Engineer: The target is a helix-turn-helix transcriptional regulator from Vibrio: MRNNEKLLSLDESTLESVHNRIESLMNGRVGRECAQDWDVPHSTLVTLLHRRSDPKLSMLLKIANAEDVTIDWLATGKDSSAQFVEVPVRKDNVVEVVQYNFQASAGAGCLVVSENPVARFEFSKEWLIRQGLNGKELTIVPVRGDSMEPTLMDEDLMLVEVVKDPKQARDGVCVFRIDDEVLVKRVQYDFASGGYHVTSDNTAYKPFFIGEEFEGRFQLLGRMVRVLQRAKKA

The starting minibinder is: MRIRPVEPKSKAQREALQELADLFGDIGDLRVTRPNADGREITIQVGPHGDDYIVGLPNPDGSDARYYRIPKR

Here is the predicted structure of the unmutated complex.
Amino acid sequence: MRNNEKLLSLDESTLESVHNRIESLMNGRVGRECAQDWDVPHSTLVTLLHRRSDPKLSMLLKIANAEDVTIDWLATGKDSSAQFVEVPVRKDNVVEVVQYNFQASAGAGCLVVSENPVARFEFSKEWLIRQGLNGKELTIVPVRGDSMEPTLMDEDLMLVEVVKDPKQARDGVCVFRIDDEVLVKRVQYDFASGGYHVTSDNTAYKPFFIGEEFEGRFQLLGRMVRVLQRAKKA
Amino acid sequence: MRIRPVEPKSKAQREALQELADLFGDIGDLRVTRPNADGREITIQVGPHGDDYIVGLPNPDGSDARYYRIPKR
């Protein structure tokens, strides 16, 4: 019968009691060896572990000191040092990106700032460099509607590069205006026709083409460079 | 910096913190400033930490911030 091996072979959440935690510290030793190492009476240790009686504080202190564990962990199963976490110190090199009211920007026919920003996002310059976004003119635009599902969900946030030259946003997910409507769609420039093929990632929406009939009605506003999405959207 | 996270005081606070963590937690090193319900601005710090997110609410006077550990889901 190899009870010591089974008691020491705890690979589950069986450290729920002080007795199981004491058994885990035996580390292949038999009870007599542990009693000697811990300076406790052998019969007391055997009785404690067999009967699962409440240990005296003095015995716990001896075991904790001998095994170099905290009394908190031994008595409760909680490690006080594990209750602390490291958080980064605030860095000085931050870039502020402002989220504006999407409808106010649409009404102006550009991603123009309003007097009442919705939120301010402070990204570390280090993070922007890692994302390839350092030095770009950026804003944050909420997604409205379902036309870009599953790529973009309603109320997702996009990090958008403001586009001043339409040649810079020939392919990808773009923000643009047609008449008084601001849209987020996938575009592909067709150099043969000089226009844009526009598709929605939601196939319930029909593709269309932006050609000469949209002269003066169409304005490219920006291109999506990063999706800021809720983690694990249900 | 070492901080000791606290538990949210209510189910409503936990859900609000969870929404913030879900939205911004994977960006890392992010600080977001927005008006709260009474119009005053608050600043929220959000970042990943192991299997959790840490949401911090720095005090306006620069004293110790309050931090919450929110599980990833």

Analyst: All structures and effects here are computed predictions, not measurements, and real binding may differ.

Engineer: If we make Pro58Ser in the binder, do we lose affinity?

Analyst: No, we are predicted to gain it. Neither proline nor serine at this site in strand 3 keeps a steady contact with the target. The binder shifts, and its Ile54 replaces its Tyr67 against target Val87, but the contacts give no clear reason for the gain. This design becomes the parent, the basis for further mutations.

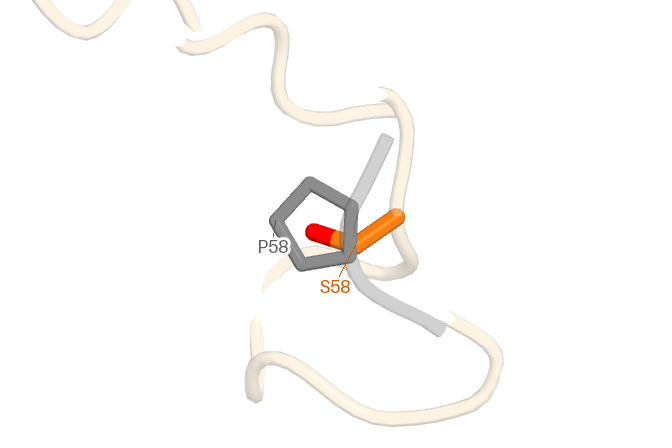
Pro58Ser, with the old side chain in gray overlaid on the new pose and the new one in orange; target residues, otherwise blue, are too distant to appear. Dashes in these pictures mark polar contacts in a single prediction; the description keeps to bonds found in a majority of the models.

Engineer: Assess whether Val32Phe damages binding to the target.

Analyst: It does; predicted binding suffers. Both side chains rest against target Phe121 from strand 1, and the mutant adds a contact between binder Ile42 and target Leu10. The compact, branched valine may simply fit this site better than a bulky ring. The parent keeps valine.

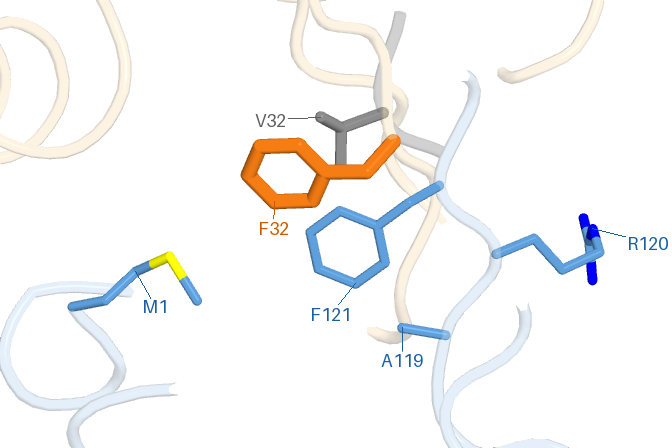
Val32Phe beside target Ala119, Arg120 and Phe121.

Engineer: With Lys9Leu, would the binder hold the target more firmly?

Analyst: No, it is expected to hold about as firmly as before. The loop lysine only grazes target Thr14 and Ser24, whereas leucine settles against target Leu15. That hydrophobic contact apparently adds little, and the mutation is not kept.

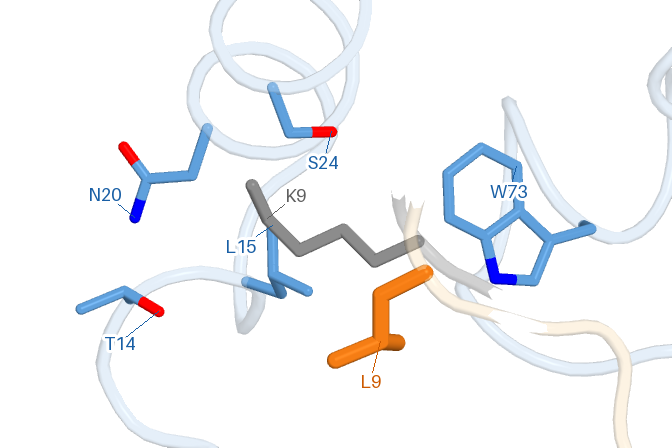
Lys9Leu with target Thr14, Leu15 and Ser24.

Engineer: Might the design with both Arg4Tyr and Gly47Phe be expected to bind more poorly?

Analyst: No; it is predicted to bind better. In the binder's opening loop, Arg4 touches only target Phe84, while tyrosine also reaches Trp73 and Gln83. In strand 2, Gly47 has no lasting contact, while phenylalanine covers target Val85, Val87 and Pro88. Both rings plausibly help by burying nonpolar surface.

The pose also moves. Binder Asp26 forms a salt bridge with target Arg226, binder Asp29 meets target Pro88, and binder Arg31 hydrogen-bonds to that proline's backbone, while binder Ile54 leaves target Val87. Neither mutation can take the credit alone, and both enter the parent.

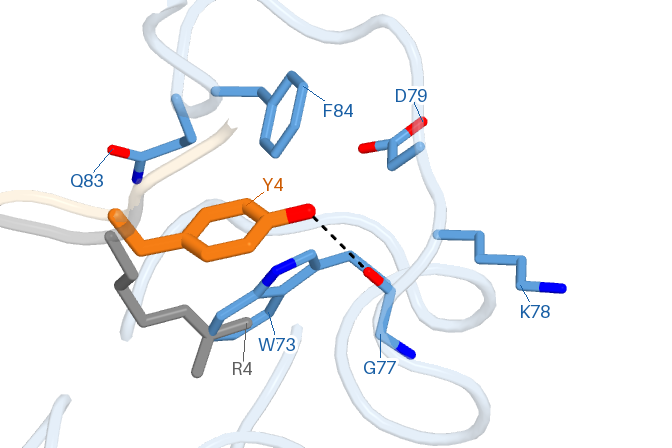
Arg4Tyr near target Trp73, Gln83 and Phe84, with the old binder overlaid on the new pose.

Engineer: Tell me what Tyr4Trp does to affinity for the target.

Analyst: It leaves predicted affinity essentially unchanged. The binder repositions, and tryptophan keeps the contacts with target Gln83 and Phe84 but not Trp73. Either ring seems adequate beside Phe84, so tyrosine stays.

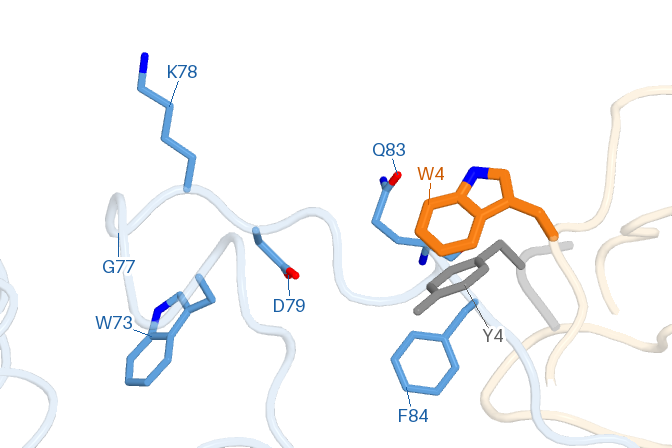
Tyr4Trp with target Trp73, Gln83 and Phe84.

Engineer: If we make Leu57Glu and Asp64Lys together, do we lose affinity?

Analyst: No, modelled affinity is kept. Position 57, in strand 3, has no stable target contact with either residue. Loop residue Asp64 has none either, and lysine there only brushes target Gly28. A salt bridge between binder Arg2 and target Glu86 disappears without evident net cost. Neither mutation is carried forward.

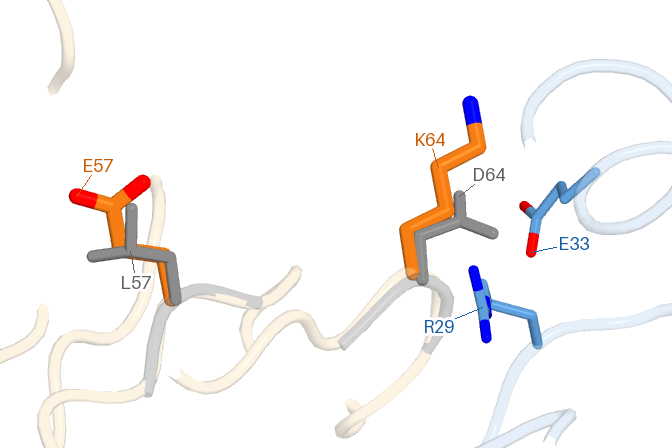
Leu57Glu and Asp64Lys with target Arg29 and Glu33, the old binder superimposed on the new pose.

Engineer: Assess whether Leu57Val damages binding.

Analyst: It doesn't; computed binding is stable. Valine, like leucine, does not steadily engage the target, which probably explains the tolerance. The parent is unchanged.

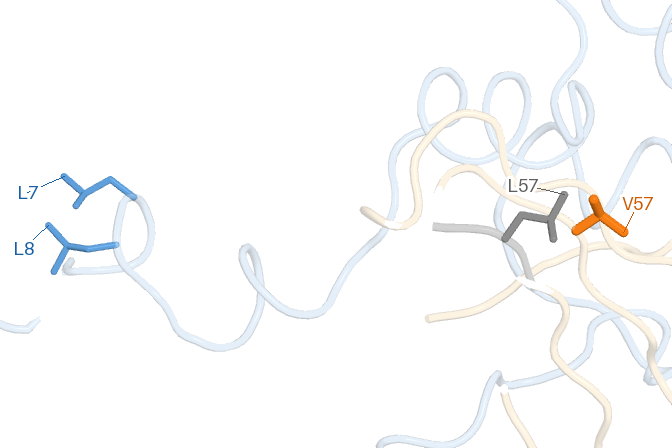
Leu57Val with target Leu7 and Leu8.

Engineer: Would Leu23Asp make the binder hold on more firmly?

Analyst: Yes, more firmly, according to the prediction. Leu23, in helix 1, lies against target Val227, Leu228 and Gln229, and its backbone hydrogen-bonds to target Arg226. Aspartate keeps only the Gln229 contact and adds a hydrogen bond to the backbone of target Arg230. The pose adjusts, bringing binder Phe24 against Gln229 too. An exposed stretch of target backbone may be better served by a hydrogen-bond acceptor than by a hydrocarbon. Leu23Asp joins the parent.

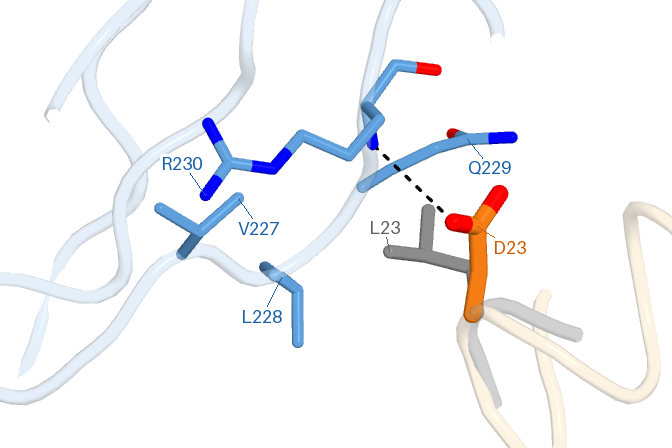
Leu23Asp alongside target Val227, Leu228, Gln229 and Arg230.

Engineer: Might the Val32Pro design bind more poorly?

Analyst: Yes, far poorer binding is expected. Proline still touches target Phe121, as valine does, though binder Asp29 loses target Pro88. The likelier problem is the backbone: binder residues 31 and 33 pair with the target's strand at Glu122 and Arg120, and proline between them, rigid and lacking an amide hydrogen, may strain strand 1. Valine remains.

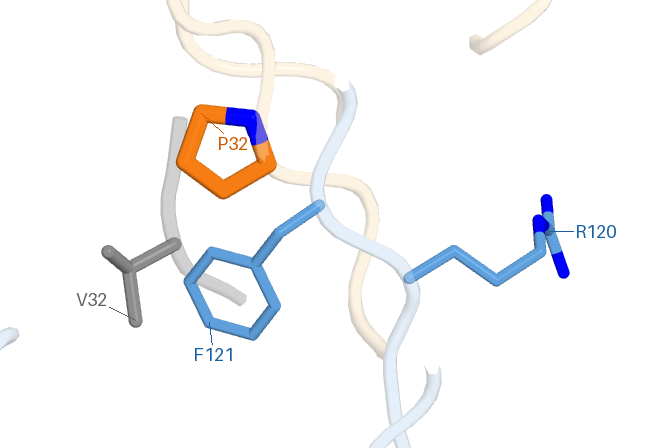
Val32Pro next to target Arg120 and Phe121.

Engineer: Tell me what Asp26Glu does to affinity.

Analyst: Predicted affinity stays about level. The aspartate in helix 1 forms a salt bridge with target Arg226, while the longer glutamate gives that up and merely skims target Trp127. Binder Ile27 also loses Arg226, but binder Asp23 gains a salt bridge with target Lys233, which may compensate. The parent retains Asp26.

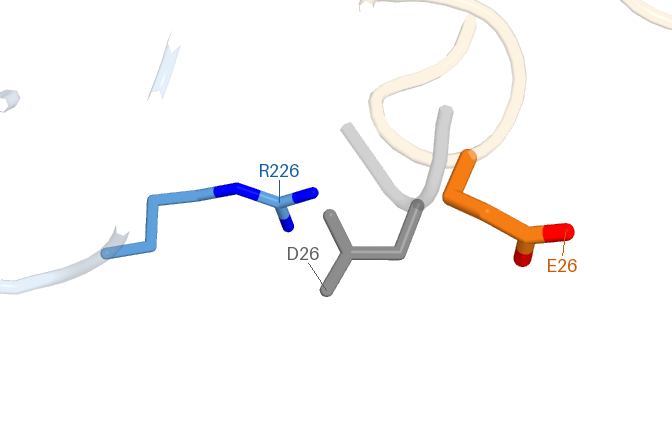
Asp26Glu with target Arg226.

Engineer: If we make Asp23Asn, do we lose affinity?

Analyst: No, affinity is predicted to hold. Asparagine makes the same contact with target Gln229 and the same hydrogen bond to the backbone of target Arg230. This suggests that a small polar side chain matters more here than negative charge. Aspartate stays in the parent.

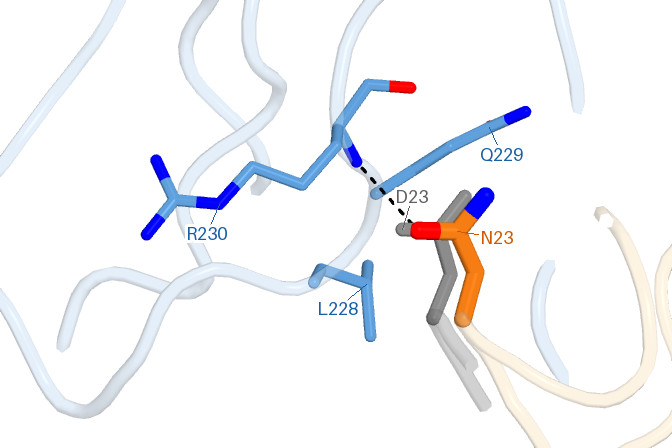
Asp23Asn beside target Leu228, Gln229 and Arg230.

Engineer: Assess whether Arg31Pro damages binding.

Analyst: It does; predicted binding suffers badly. Arg31, in strand 1, lies against target Arg90 despite their like charges, and shares a backbone hydrogen bond with target Glu122. Proline removes that charge pairing, touches Glu122 and keeps a backbone bond to it. However, the pose changes: binder Asp23 loses its bond to target Arg230, and binder Ile27 leaves target Trp127 and Arg226. Proline may distort the strand enough to displace the neighbouring helix. The mutation is dropped.

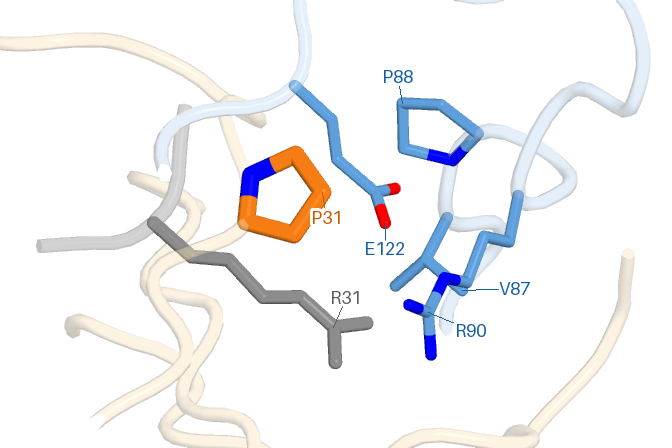
Arg31Pro among target Val87, Pro88, Arg90 and Glu122.

Engineer: With Phe47Met, would the binder grip the target more firmly?

Analyst: No, the modelled grip is about the same. Phenylalanine spans target Val85, Val87 and Pro88, while methionine reaches only Val87. Binder Asp29 and Tyr67 also lose contacts with this patch. Meanwhile, binder Glu7 gains packing and a backbone hydrogen bond with target Asp79, and binder Asp23 switches its hydrogen bond from target Arg230 to Gln229. These changes may cancel out. Phe47 is retained.

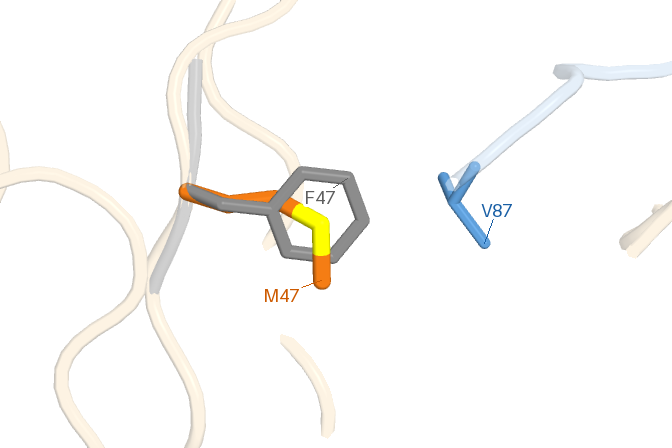
Phe47Met near target Val87, with the old binder placed on the new pose.

Engineer: Might Arg66Asn be expected to weaken binding?

Analyst: No; similar binding is expected. Neither residue at this site in strand 4 has a persistent target contact, so the charge probably matters little. The parent stays as it is.

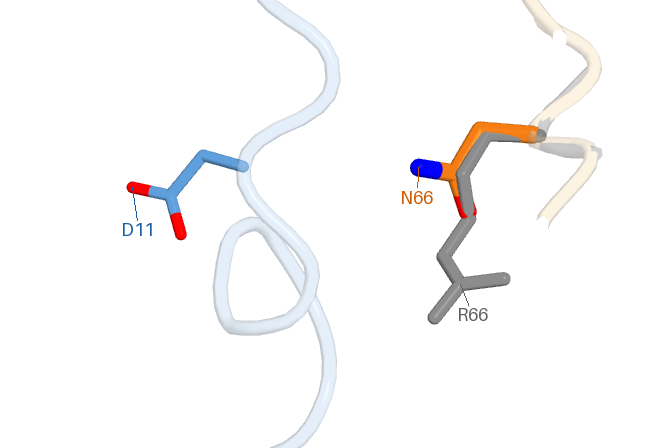
Arg66Asn with target Asp11, the old binder overlaid on the new pose.

Engineer: Tell me what Arg34Ala does to affinity.

Analyst: It lowers predicted affinity. Arg34, in strand 1, touches target Ala119 and hydrogen-bonds to target Gln229, and alanine keeps only the first contact. As the binder shifts, its Asp23 trades the bond to target Arg230 for one to Gln229 and a salt bridge with target Lys232. Arginine's long polar reach may help secure this side of the interface, and the parent keeps it.

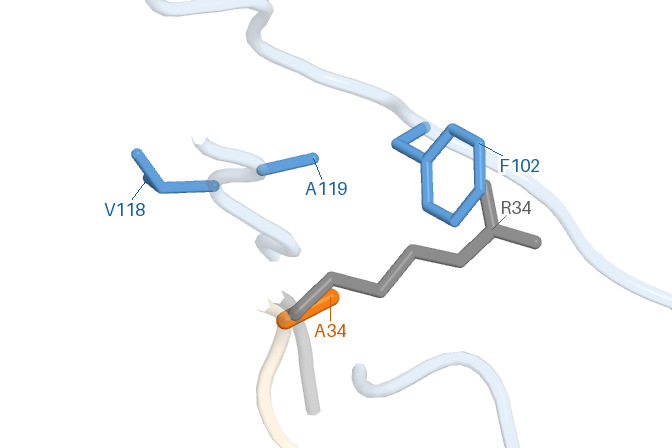
Arg34Ala with target Phe102, Val118 and Ala119, the old binder superimposed on the new pose.

Engineer: Which design ranks best overall?

Analyst: The one carrying Arg4Tyr, Leu23Asp, Gly47Phe and Pro58Ser. It ranks far above the start, with a confidently predicted interface.

Its sequence is: MRIYPVEPKSKAQREALQELADDFGDIGDLRVTRPNADGREITIQVFPHGDDYIVGLSNPDGSDARYYRIPKR

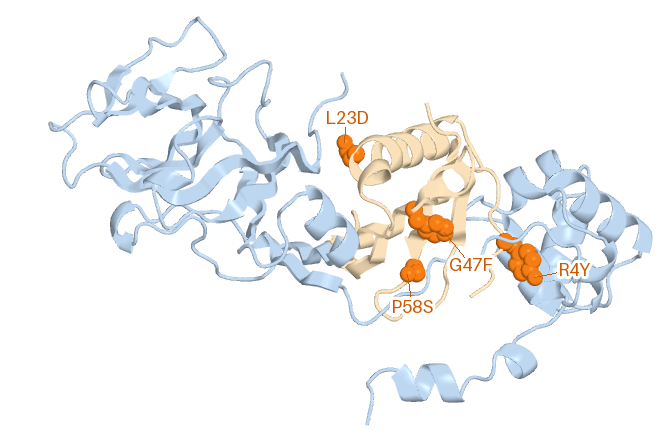
The final complex, with the target in pale blue, the binder in pale orange and the side chains that differ from the start as orange spheres.

Engineer: What does this target want from a binder?

Analyst: The predictions favor an undistorted strand, with binder residues 31 and 33 pairing along target Glu122 and Arg120. Beside it, hydrophobic binder residues Phe24, Ile27, Leu30 and Val32 cover the target's aromatic patch of Phe121, Phe123 and Trp127, though only position 32 of those four is varied here.

The binder's opening loop also pairs its backbone with target Val85 and Val87. Nearby, the favored combination is an aromatic residue at binder position 4, against target Phe84, and a large nonpolar one at 47, over target Val87. Toward target Gln229 and Arg230, the predictions prefer aspartate or asparagine at binder position 23 and arginine at 34.

Binder positions 9, 26, 57, 64 and 66 tolerate the mutations tried. The changes to avoid, on these predictions, are a bulky ring at 32, trimming 34 to alanine and, above all, proline at 31 or 32.